Substitutions in a nanobody against an Immunity protein 10 from Nesterenkonia

The target is Immunity protein 10 of a polymorphic toxin system, from Nesterenkonia; the binder is a nanobody. Residues are numbered sequentially along each chain.

Target sequence: MEALFSRHYVEWGDYEEVDDEVSRFFVVMGNFDCHGLQYRVEETQDEVAVAVITGTREGVNECTEEAVLGAIDVELENPVGVRDVVDLSQRL

Starting binder sequence: QVQLQESGGGLVQPGGSLRLSCAASGTIFSKNVMGWYRQAPGKERELVASIFSNGNIYYAESVEGRFTISRDNVKNTLYLQMNSLKPEDTAMYYCRDERTESWGQGTQVTVSS

Predicted structure:
């Protein structure tokens, strides 16, 4: 796993199901040379709760302020199905 | 393979308007997350606006209130209406399909008196 520094939660904007075991979440983040993404997921019978984390990559001294739309693939234990997909960061 | 073709760029005076188009093929357009980016000389490519599959829209602060992103799922076309253009909007504009990470070739917008 890549180390990230100055980590914090960011709200994701949308998601799509890639397959039964993976859903892709989209966030506005800083440029990819400088920033990375991590996630937390909690699944219940009723919800898939996902928090996206962004931070600065190791060894980067300066970051330009340009934004990009990033994506992170989240591994799920079960298909999303009829469950609600919610932003876990709003509960932390 | 997704293919994206931008058009509608050109030379315009400050305060003018342009409408950019991005024709898409090889994708299910209505379910995609799409974005407009721009790159001015000597700068990194930056996100200008995004439209999500759920209908949510993001605008960079520098363009909010002046630019409008939209799409036509019948024509598989993404649009960027740019009003009240400023010299600092001068850049090559690119559309991107965020799901496939595909880029168009770009269309130049130049705002100059």
């Amino acid at each position: 796993m890549e180390a990230l520094f100055s980590r914090h939660y960011v709200e994701w904007g949308d998601y799509e199901e890639v397959d039964d075991e993976v859903s892709r979440f989209f966030v506005v983040m800083g440029n990819f040379d400088c920033h990375g993404l991590q996630y937390r997921v909690e699944e219940t019978q009723d919800e898939v709760a996902v928090a996206v984390i962004t931070g600065t990559r190791e060894g980067v001294n300066e970051c330009t302020e340009e934004a990009v739309l990033g994506a992170i693939d989240v591994e799920l234990e079960n298909p999303v199905g009829v469950r609600d997909v919610v932003d876990l960061s709003q509960r932390l | 393979q997704v293919q994206l073709q931008e058009s509608g760029g050109g030379l315009v005076q400050p305060g003018g308007s342009l409408r950019l188009s991005c024709a898409a093929s090889g994708t299910i357009f209505s379910k995609n997350v799409m974005g407009w980016y721009r790159q001015a000389p000597g700068k990194e490519r930056e996100l200008v606006a995004s439209i999500f599959s759920n209908g949510n829209i993001y605008y960079a602060e520098s363009v909010e209130g002046r630019f409008t992103i939209s799409r036509d799922n019948v024509k598989n076309t993404l649009y960027l209406q740019m009003n009240s253009l400023k010299p600092e909007d001068t850049a090559m504009y690119y559309c991107r399909d965020e799901r496939t990470e595909s880029w168009g070739q770009g269309t130049q917008v130049t705002v100059s008196s």

Every structure and every outcome below is computed, not measured, so all statements about binding are predictions.

1. Trial 1 combines V33→Y in CDR1 with Y58→W in CDR2. Predicted affinity is much lower than for the starting design, which remains the working design. Before the change, V33 packs against target F26 and Y58 against target V28. Afterwards the model settles on no reliable placement for either new side chain. The added aromatic bulk may be hard to accommodate, but the pair does not show which substitution does the damage.

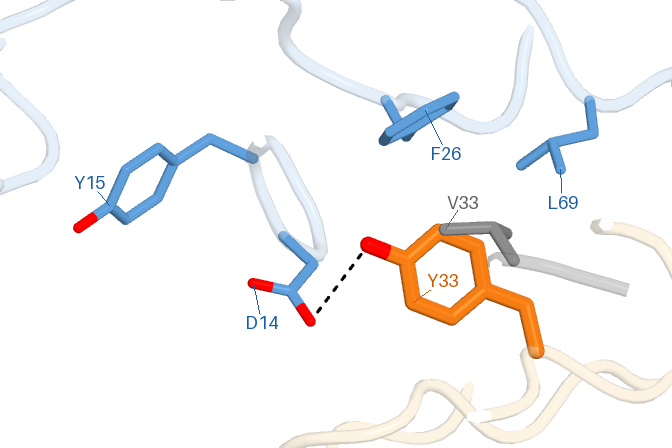
Close-up of V33→Y with target residues D14, Y15, F26 and L69; the old side chain is gray, the new one orange and the target blue. Dashes in these pictures mark polar contacts in a single prediction; only those that persist from model to model count as bonds in the text.

2. Trial 2 makes a smaller change at the same CDR1 position, V33→I. The substitution is predicted to be beneficial, and it is carried forward. Valine touches only F26 of the target; isoleucine keeps that contact and also packs against D14. A likely reason is that the slightly larger aliphatic side chain covers more of the target surface while remaining non-polar beside F26.

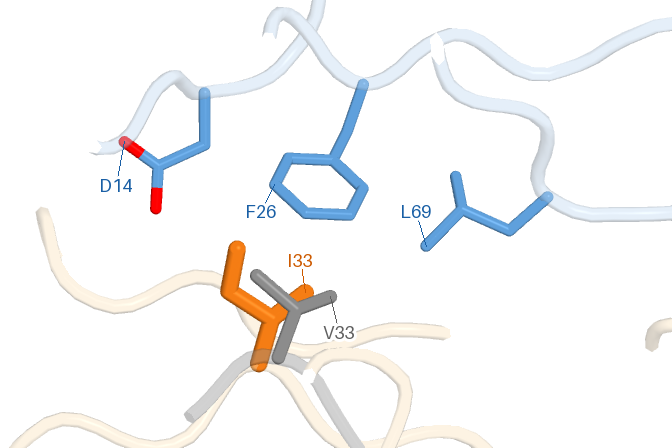
Close-up of V33→I with target residues D14, F26 and L69.

3. Trial 3 tests R96→M, at the start of CDR3. Predicted affinity is lower, and the working design keeps its arginine. R96 makes only marginal contact with target L69, and M96 makes no lasting contact at all. Nearby, binder S50 now packs against L69 and E98 against F26, yet these gains do not bring a better prediction. The contacts do not really explain the loss; removal of a positive charge from the loop is one possible factor.

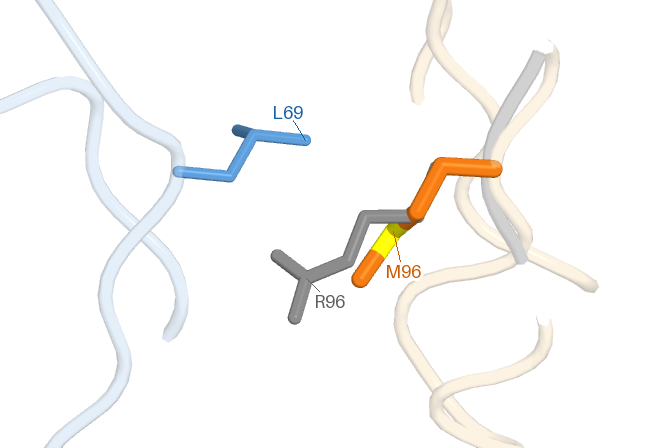
Close-up of R96→M with target residue L69.

4. Trial 4 pairs Y58→M in CDR2 with E98→F in CDR3. Together they are predicted to be deleterious, and neither is kept. M58 still packs against target V28 and adds G13, while F98 holds the contact with L69 that E98 already made. Elsewhere, I33 loses D14 and the side chain of framework residue Y37 loses its hydrogen bond to the backbone of L69. Those losses may outweigh new contacts from F52, N54 and N56, but the two substitutions cannot be judged separately.

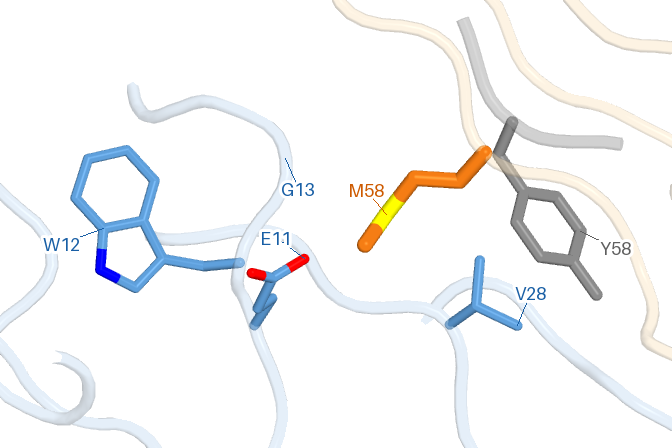
Close-up of Y58→M with target residues E11, W12, G13 and V28.

5. Trial 5 turns to the CDR2 aromatic, F52→L. The prediction is far worse, so phenylalanine stays in the working design. F52 packs against G13, D14 and L69, linking two strands of the target. With leucine, the model gives no dependable position for the side chain. Leucine is also hydrophobic, so the result suggests that greasiness alone is not enough here and that the broad aromatic ring matters.

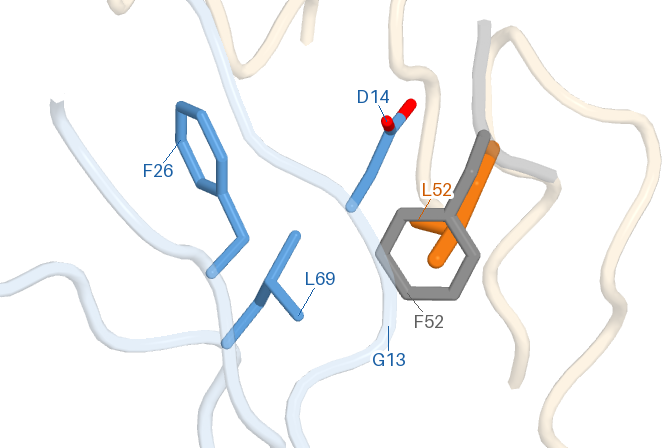
Close-up of F52→L with target residues G13, D14, F26 and L69.

6. Trial 6 places a small polar residue at the same position, F52→S. Predicted affinity again drops sharply, and the working design is unchanged. The phenylalanine contacts with G13, D14 and L69 have no trustworthy replacement in the model. Serine has neither the ring nor the hydrophobic surface to fill that space, which plausibly accounts for the drop.

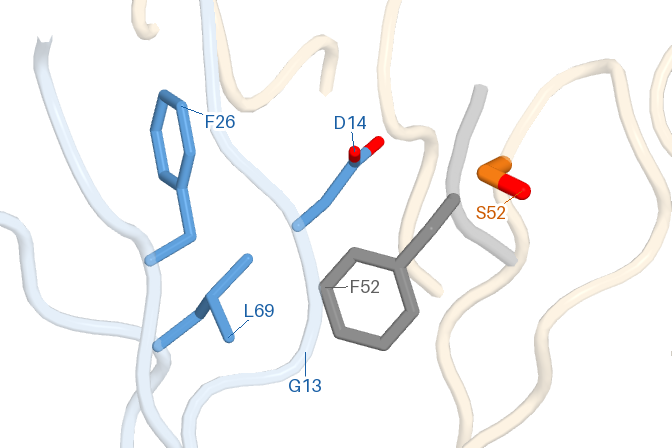
Close-up of F52→S, with the variant laid onto the earlier design's pose, and target residues G13, D14, F26 and L69.

7. Trial 7 cuts the side chain back to a single methyl group, F52→A. This substitution is predicted to be strongly deleterious, and it is not adopted. Once more the contacts with G13, D14 and L69 give way to an interface the model cannot place with assurance. Alanine is non-polar but very small, so lost packing surface is the simplest inference.

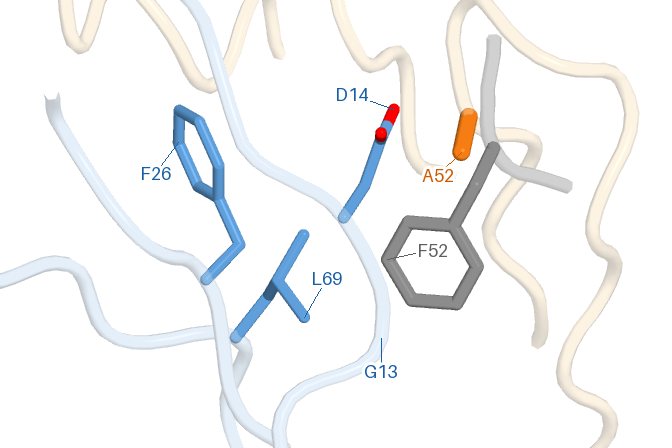
Close-up of F52→A with target residues G13, D14, F26 and L69.

8. Trial 8 joins S50→V and Y58→L, both in CDR2. Predicted affinity is much higher, and both substitutions enter the working design. Y58 packs against V28 alone, whereas L58 reaches E11, G13, V27 and V28. V50 touches V28 and L69 only lightly. Around them, L47 gains A67, F52 gains F26, and the N54 side chain gains a hydrogen bond to D14, although I33, Y37 and S53 each lose a contact. The wider reach of L58 suggests that an aliphatic side chain suits this non-polar patch, but this trial alone cannot divide the credit.

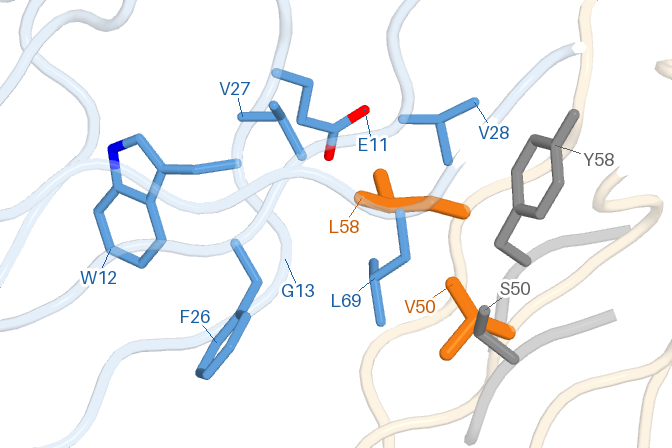
Close-up of S50→V and Y58→L with target residues E11, W12, G13, F26, V27, V28 and L69.

9. Trial 9 combines N54→S with L58→W in CDR2. The pair is predicted to be far worse, and the working design retains N54 and L58. S54 preserves a side-chain hydrogen bond to the backbone of G13, but its link to D14 now comes from its own backbone, and the packing on D14 is gone. W58 keeps V28 and adds A67 while giving up E11, G13 and V27. Framework residues E46 and L47 also lose contacts. The bulk of tryptophan may disturb this region, though the share due to N54→S is unknown.

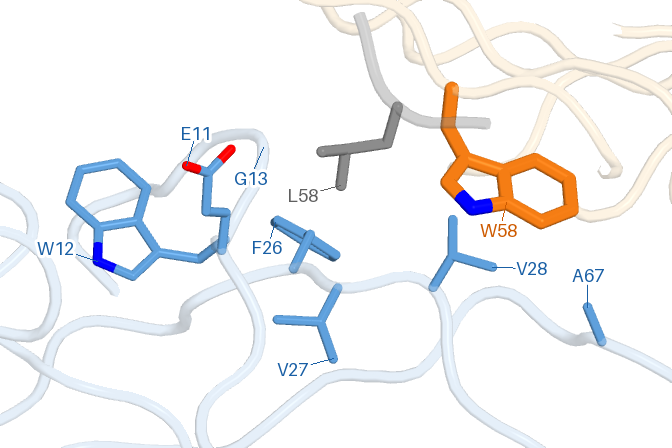
Close-up of L58→W with target residues E11, W12, G13, F26, V27, V28 and A67.

10. Trial 10 tests V50→I together with S53→Q, again in CDR2. The combined effect is predicted to be neutral, and the working design stays as it is. I50 packs more firmly on target L69 than V50 does, while residue 53 remains at the edge of D14 in either form. One extra aliphatic contact therefore brings no visible advantage, although opposing small effects could be hidden in the pair.

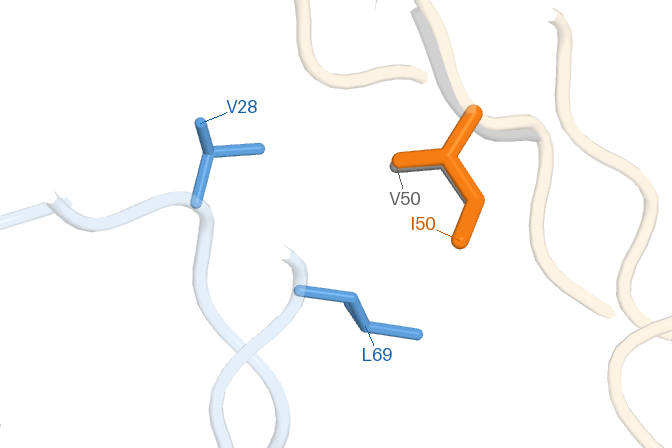
Close-up of V50→I with target residues V28 and L69.

11. Trial 11 pairs S53→N with L58→H. Predicted affinity falls steeply, and neither substitution is carried forward. N53 gains a backbone hydrogen bond to D14, as does N54. H58, however, keeps only V28 out of the four target residues that L58 touches, and L47 and F52 lose packing as well. Histidine is more polar than leucine, which plausibly makes it a poorer match for V27 and V28.

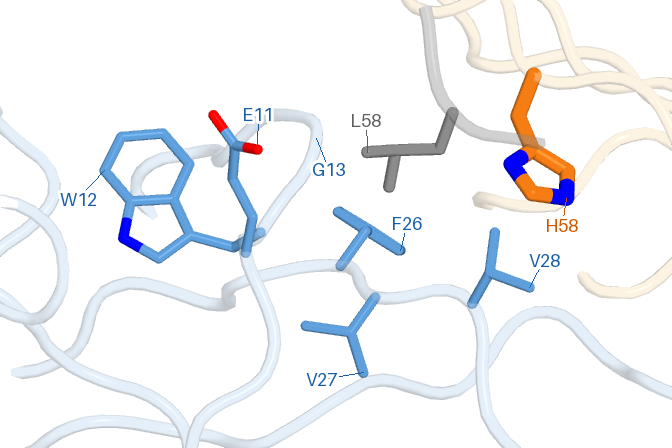
Close-up of L58→H with target residues E11, W12, G13, F26, V27 and V28.

12. Trial 12 isolates a change at the CDR2 asparagine, N54→H. It is predicted to be deleterious, so N54 remains. The asparagine side chain hydrogen-bonds to the backbone of G13 and to D14, and also packs on D14. H54 merely grazes D14, and L58 loses its contact with E11. V50 gains packing on L69, without evident compensation. The likely cost is the loss of the polar contacts made by the compact amide side chain.

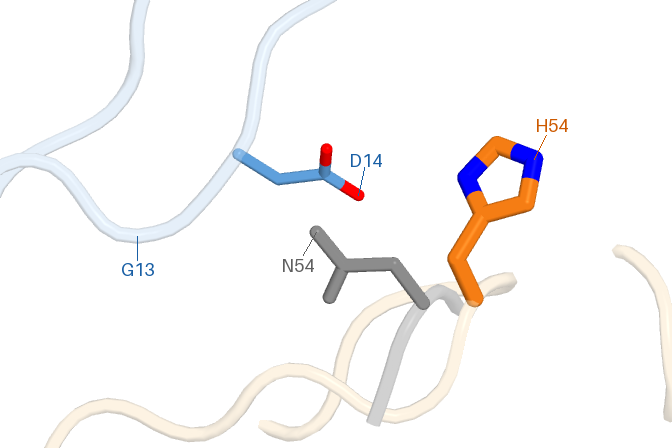
Close-up of N54→H with target residues G13 and D14.

13. Trial 13 examines S53→N on its own. The outcome is essentially level with the working design, which is left unchanged. Both serine and asparagine sit at the margin of D14 without a firm contact, and the only listed gain is packing of V50 on L69. A swap between two small polar residues at the rim appears to matter little. It also makes L58→H the more probable source of the steep fall in trial 11.

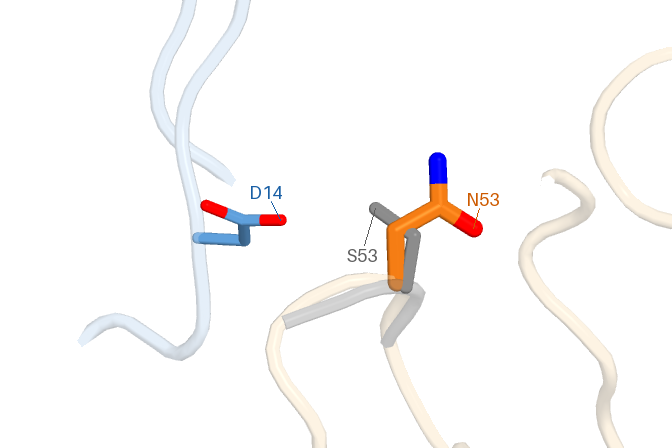
Close-up of S53→N with target residue D14.

14. Trial 14 revisits F52→L, now with V50 and L58 in place. Predicted affinity is again much lower, and F52 is retained. L52 still packs against G13 and D14 but no longer reaches F26. N56 loses G13 and L58 loses E11, while V50 gains L69 and N54 gains a backbone hydrogen bond to D14. The lost contact with F26 fits the idea that an aromatic ring is needed here, even beside the improved neighbors.

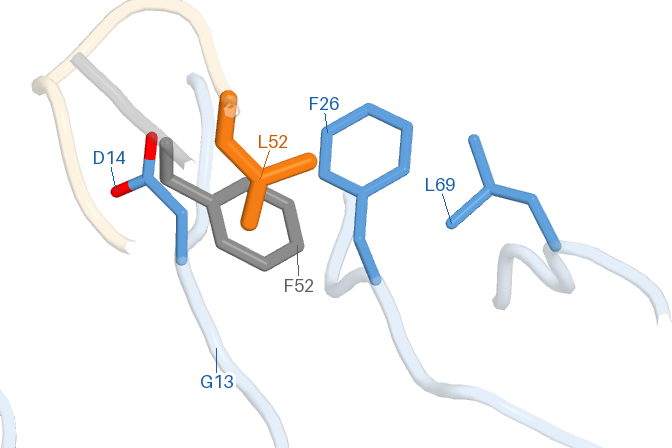
Close-up of F52→L with target residues G13, D14, F26 and L69.

15. Trial 15 combines Y59→I in CDR2 with R99→K in CDR3. The pair is predicted to be neutral, and the working design does not change. Y59 only brushes V28 and R99 only brushes E16; neither replacement holds a lasting contact. V50 packs on L69 instead. Losing two such weak contacts seems to cost little.

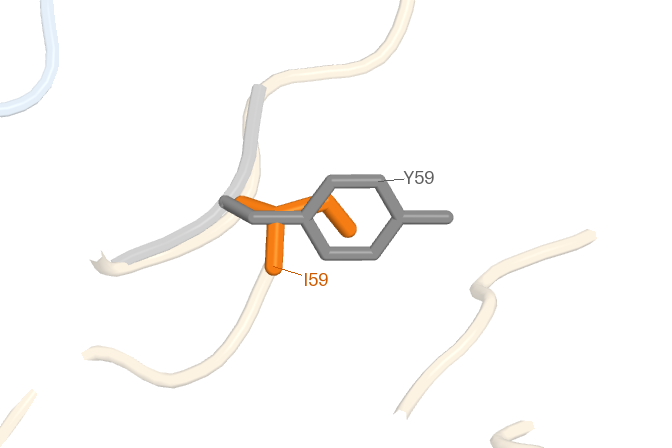
Close-up of Y59→I, with no target residue near enough to be drawn.

16. Trial 16 tests L58→Y with T100→S in CDR3. The prediction is far worse, and L58 and T100 both stay. Y58 retains V28 but loses E11, G13 and V27. F52 also loses F26, the N54 side chain loses its hydrogen bond to D14, and N56 loses G13, against two new hydrogen bonds from S53 to D14. Residue 100 touches nothing on the target before or after, so the tyrosine is the likelier cause, though the pair does not prove it.

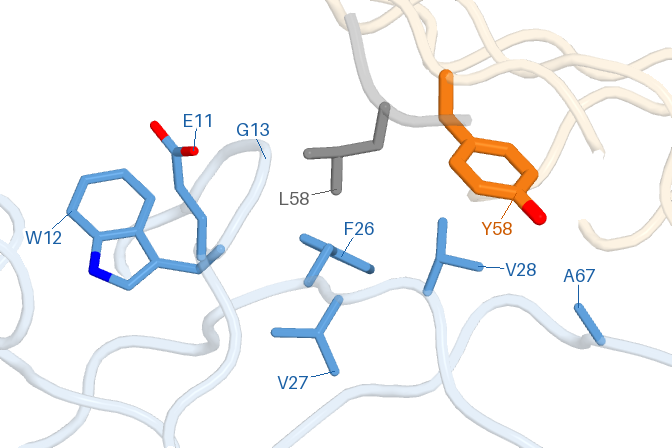
Close-up of L58→Y with target residues E11, W12, G13, F26, V27, V28 and A67.

17. Trial 17 shortens a CDR2 side chain, I57→A. Predicted affinity is higher, and A57 joins the working design. Neither isoleucine nor alanine touches the target. The one listed gain is V50 packing on L69, but the same gain accompanies neutral and deleterious substitutions in other trials, so it cannot account for the improvement. An indirect effect through the loop is possible, but the contacts leave the cause open.

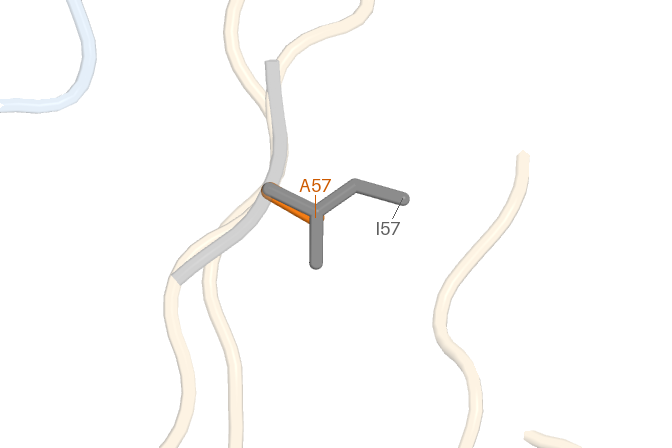
Close-up of I57→A, with no target residue near enough to be drawn.

18. Trial 18 tests L58→Y alone. It is predicted to be strongly deleterious, and leucine is kept. In the working design L58 packs against E11, W12, G13, V27 and V28; Y58 keeps only V28. Framework residues E44 and E46 lose their packing on E66, and L47 loses its backbone pairing with A67. Tyrosine's polar hydroxyl and larger ring plausibly suit this patch less well. With no second substitution present, the preference for leucine over tyrosine is now isolated.

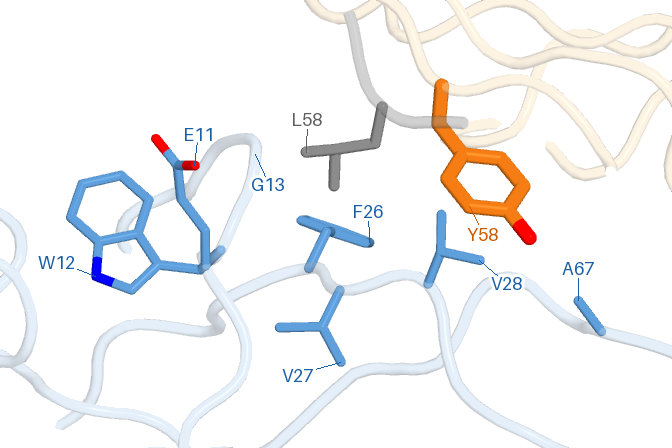
Close-up of L58→Y with target residues E11, W12, G13, F26, V27, V28 and A67.

19. Trial 19 tests R99→K alone. The substitution is predicted to be neutral, and R99 remains in the working design. R99 forms a salt bridge with target E16, while K99 has no stable contact. Both side chains are positively charged, so a general attraction to E16 may persist, but the computed salt bridge itself appears to add little.

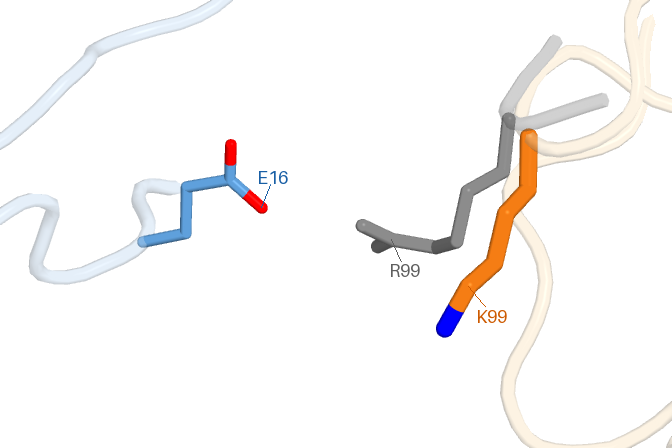
Close-up of R99→K with target residue E16.

The best design overall is the one reached in trial 17, carrying V33→I, S50→V, I57→A and Y58→L. Its predicted affinity is much higher than that of the starting design.

Final binder sequence: QVQLQESGGGLVQPGGSLRLSCAASGTIFSKNIMGWYRQAPGKERELVAVIFSNGNALYAESVEGRFTISRDNVKNTLYLQMNSLKPEDTAMYYCRDERTESWGQGTQVTVSS

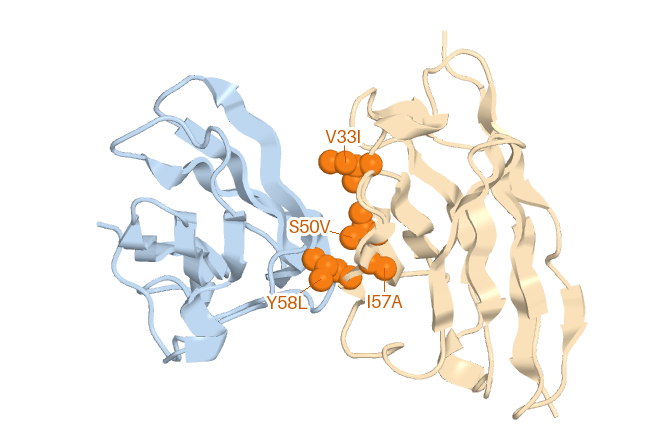
The whole final complex, with the target pale blue, the binder pale orange and the side chains that differ from the start shown as orange spheres.

Taken together, the predictions favor a binder that meets this target mainly through CDR2. Position 52 needs a phenylalanine against G13, D14 and F26; leucine, serine and alanine all fail there. Position 58 favors leucine, which spreads over E11, W12, G13, V27 and V28. Tyrosine is clearly worse when tested alone, histidine very probably so, and tryptophan and methionine did poorly only in combinations. Position 54 favors asparagine, whose side chain bonds to D14 and the backbone of G13; histidine weakens the prediction, and serine was tested only alongside tryptophan at 58.

In CDR1, position 33 favors isoleucine over valine beside F26, while tyrosine there is doubtful. Valine at position 50 came in with leucine at 58, so its own value is unproven. Alanine at 57 helps for reasons the contacts do not show. Position 53 tolerates asparagine, and position 99 tolerates lysine. In CDR3, R96 is better kept than changed to methionine, and phenylalanine at 98 has no support so far. Above all, the predictions advise against trimming the ring at 52 or putting an aromatic side chain at 58.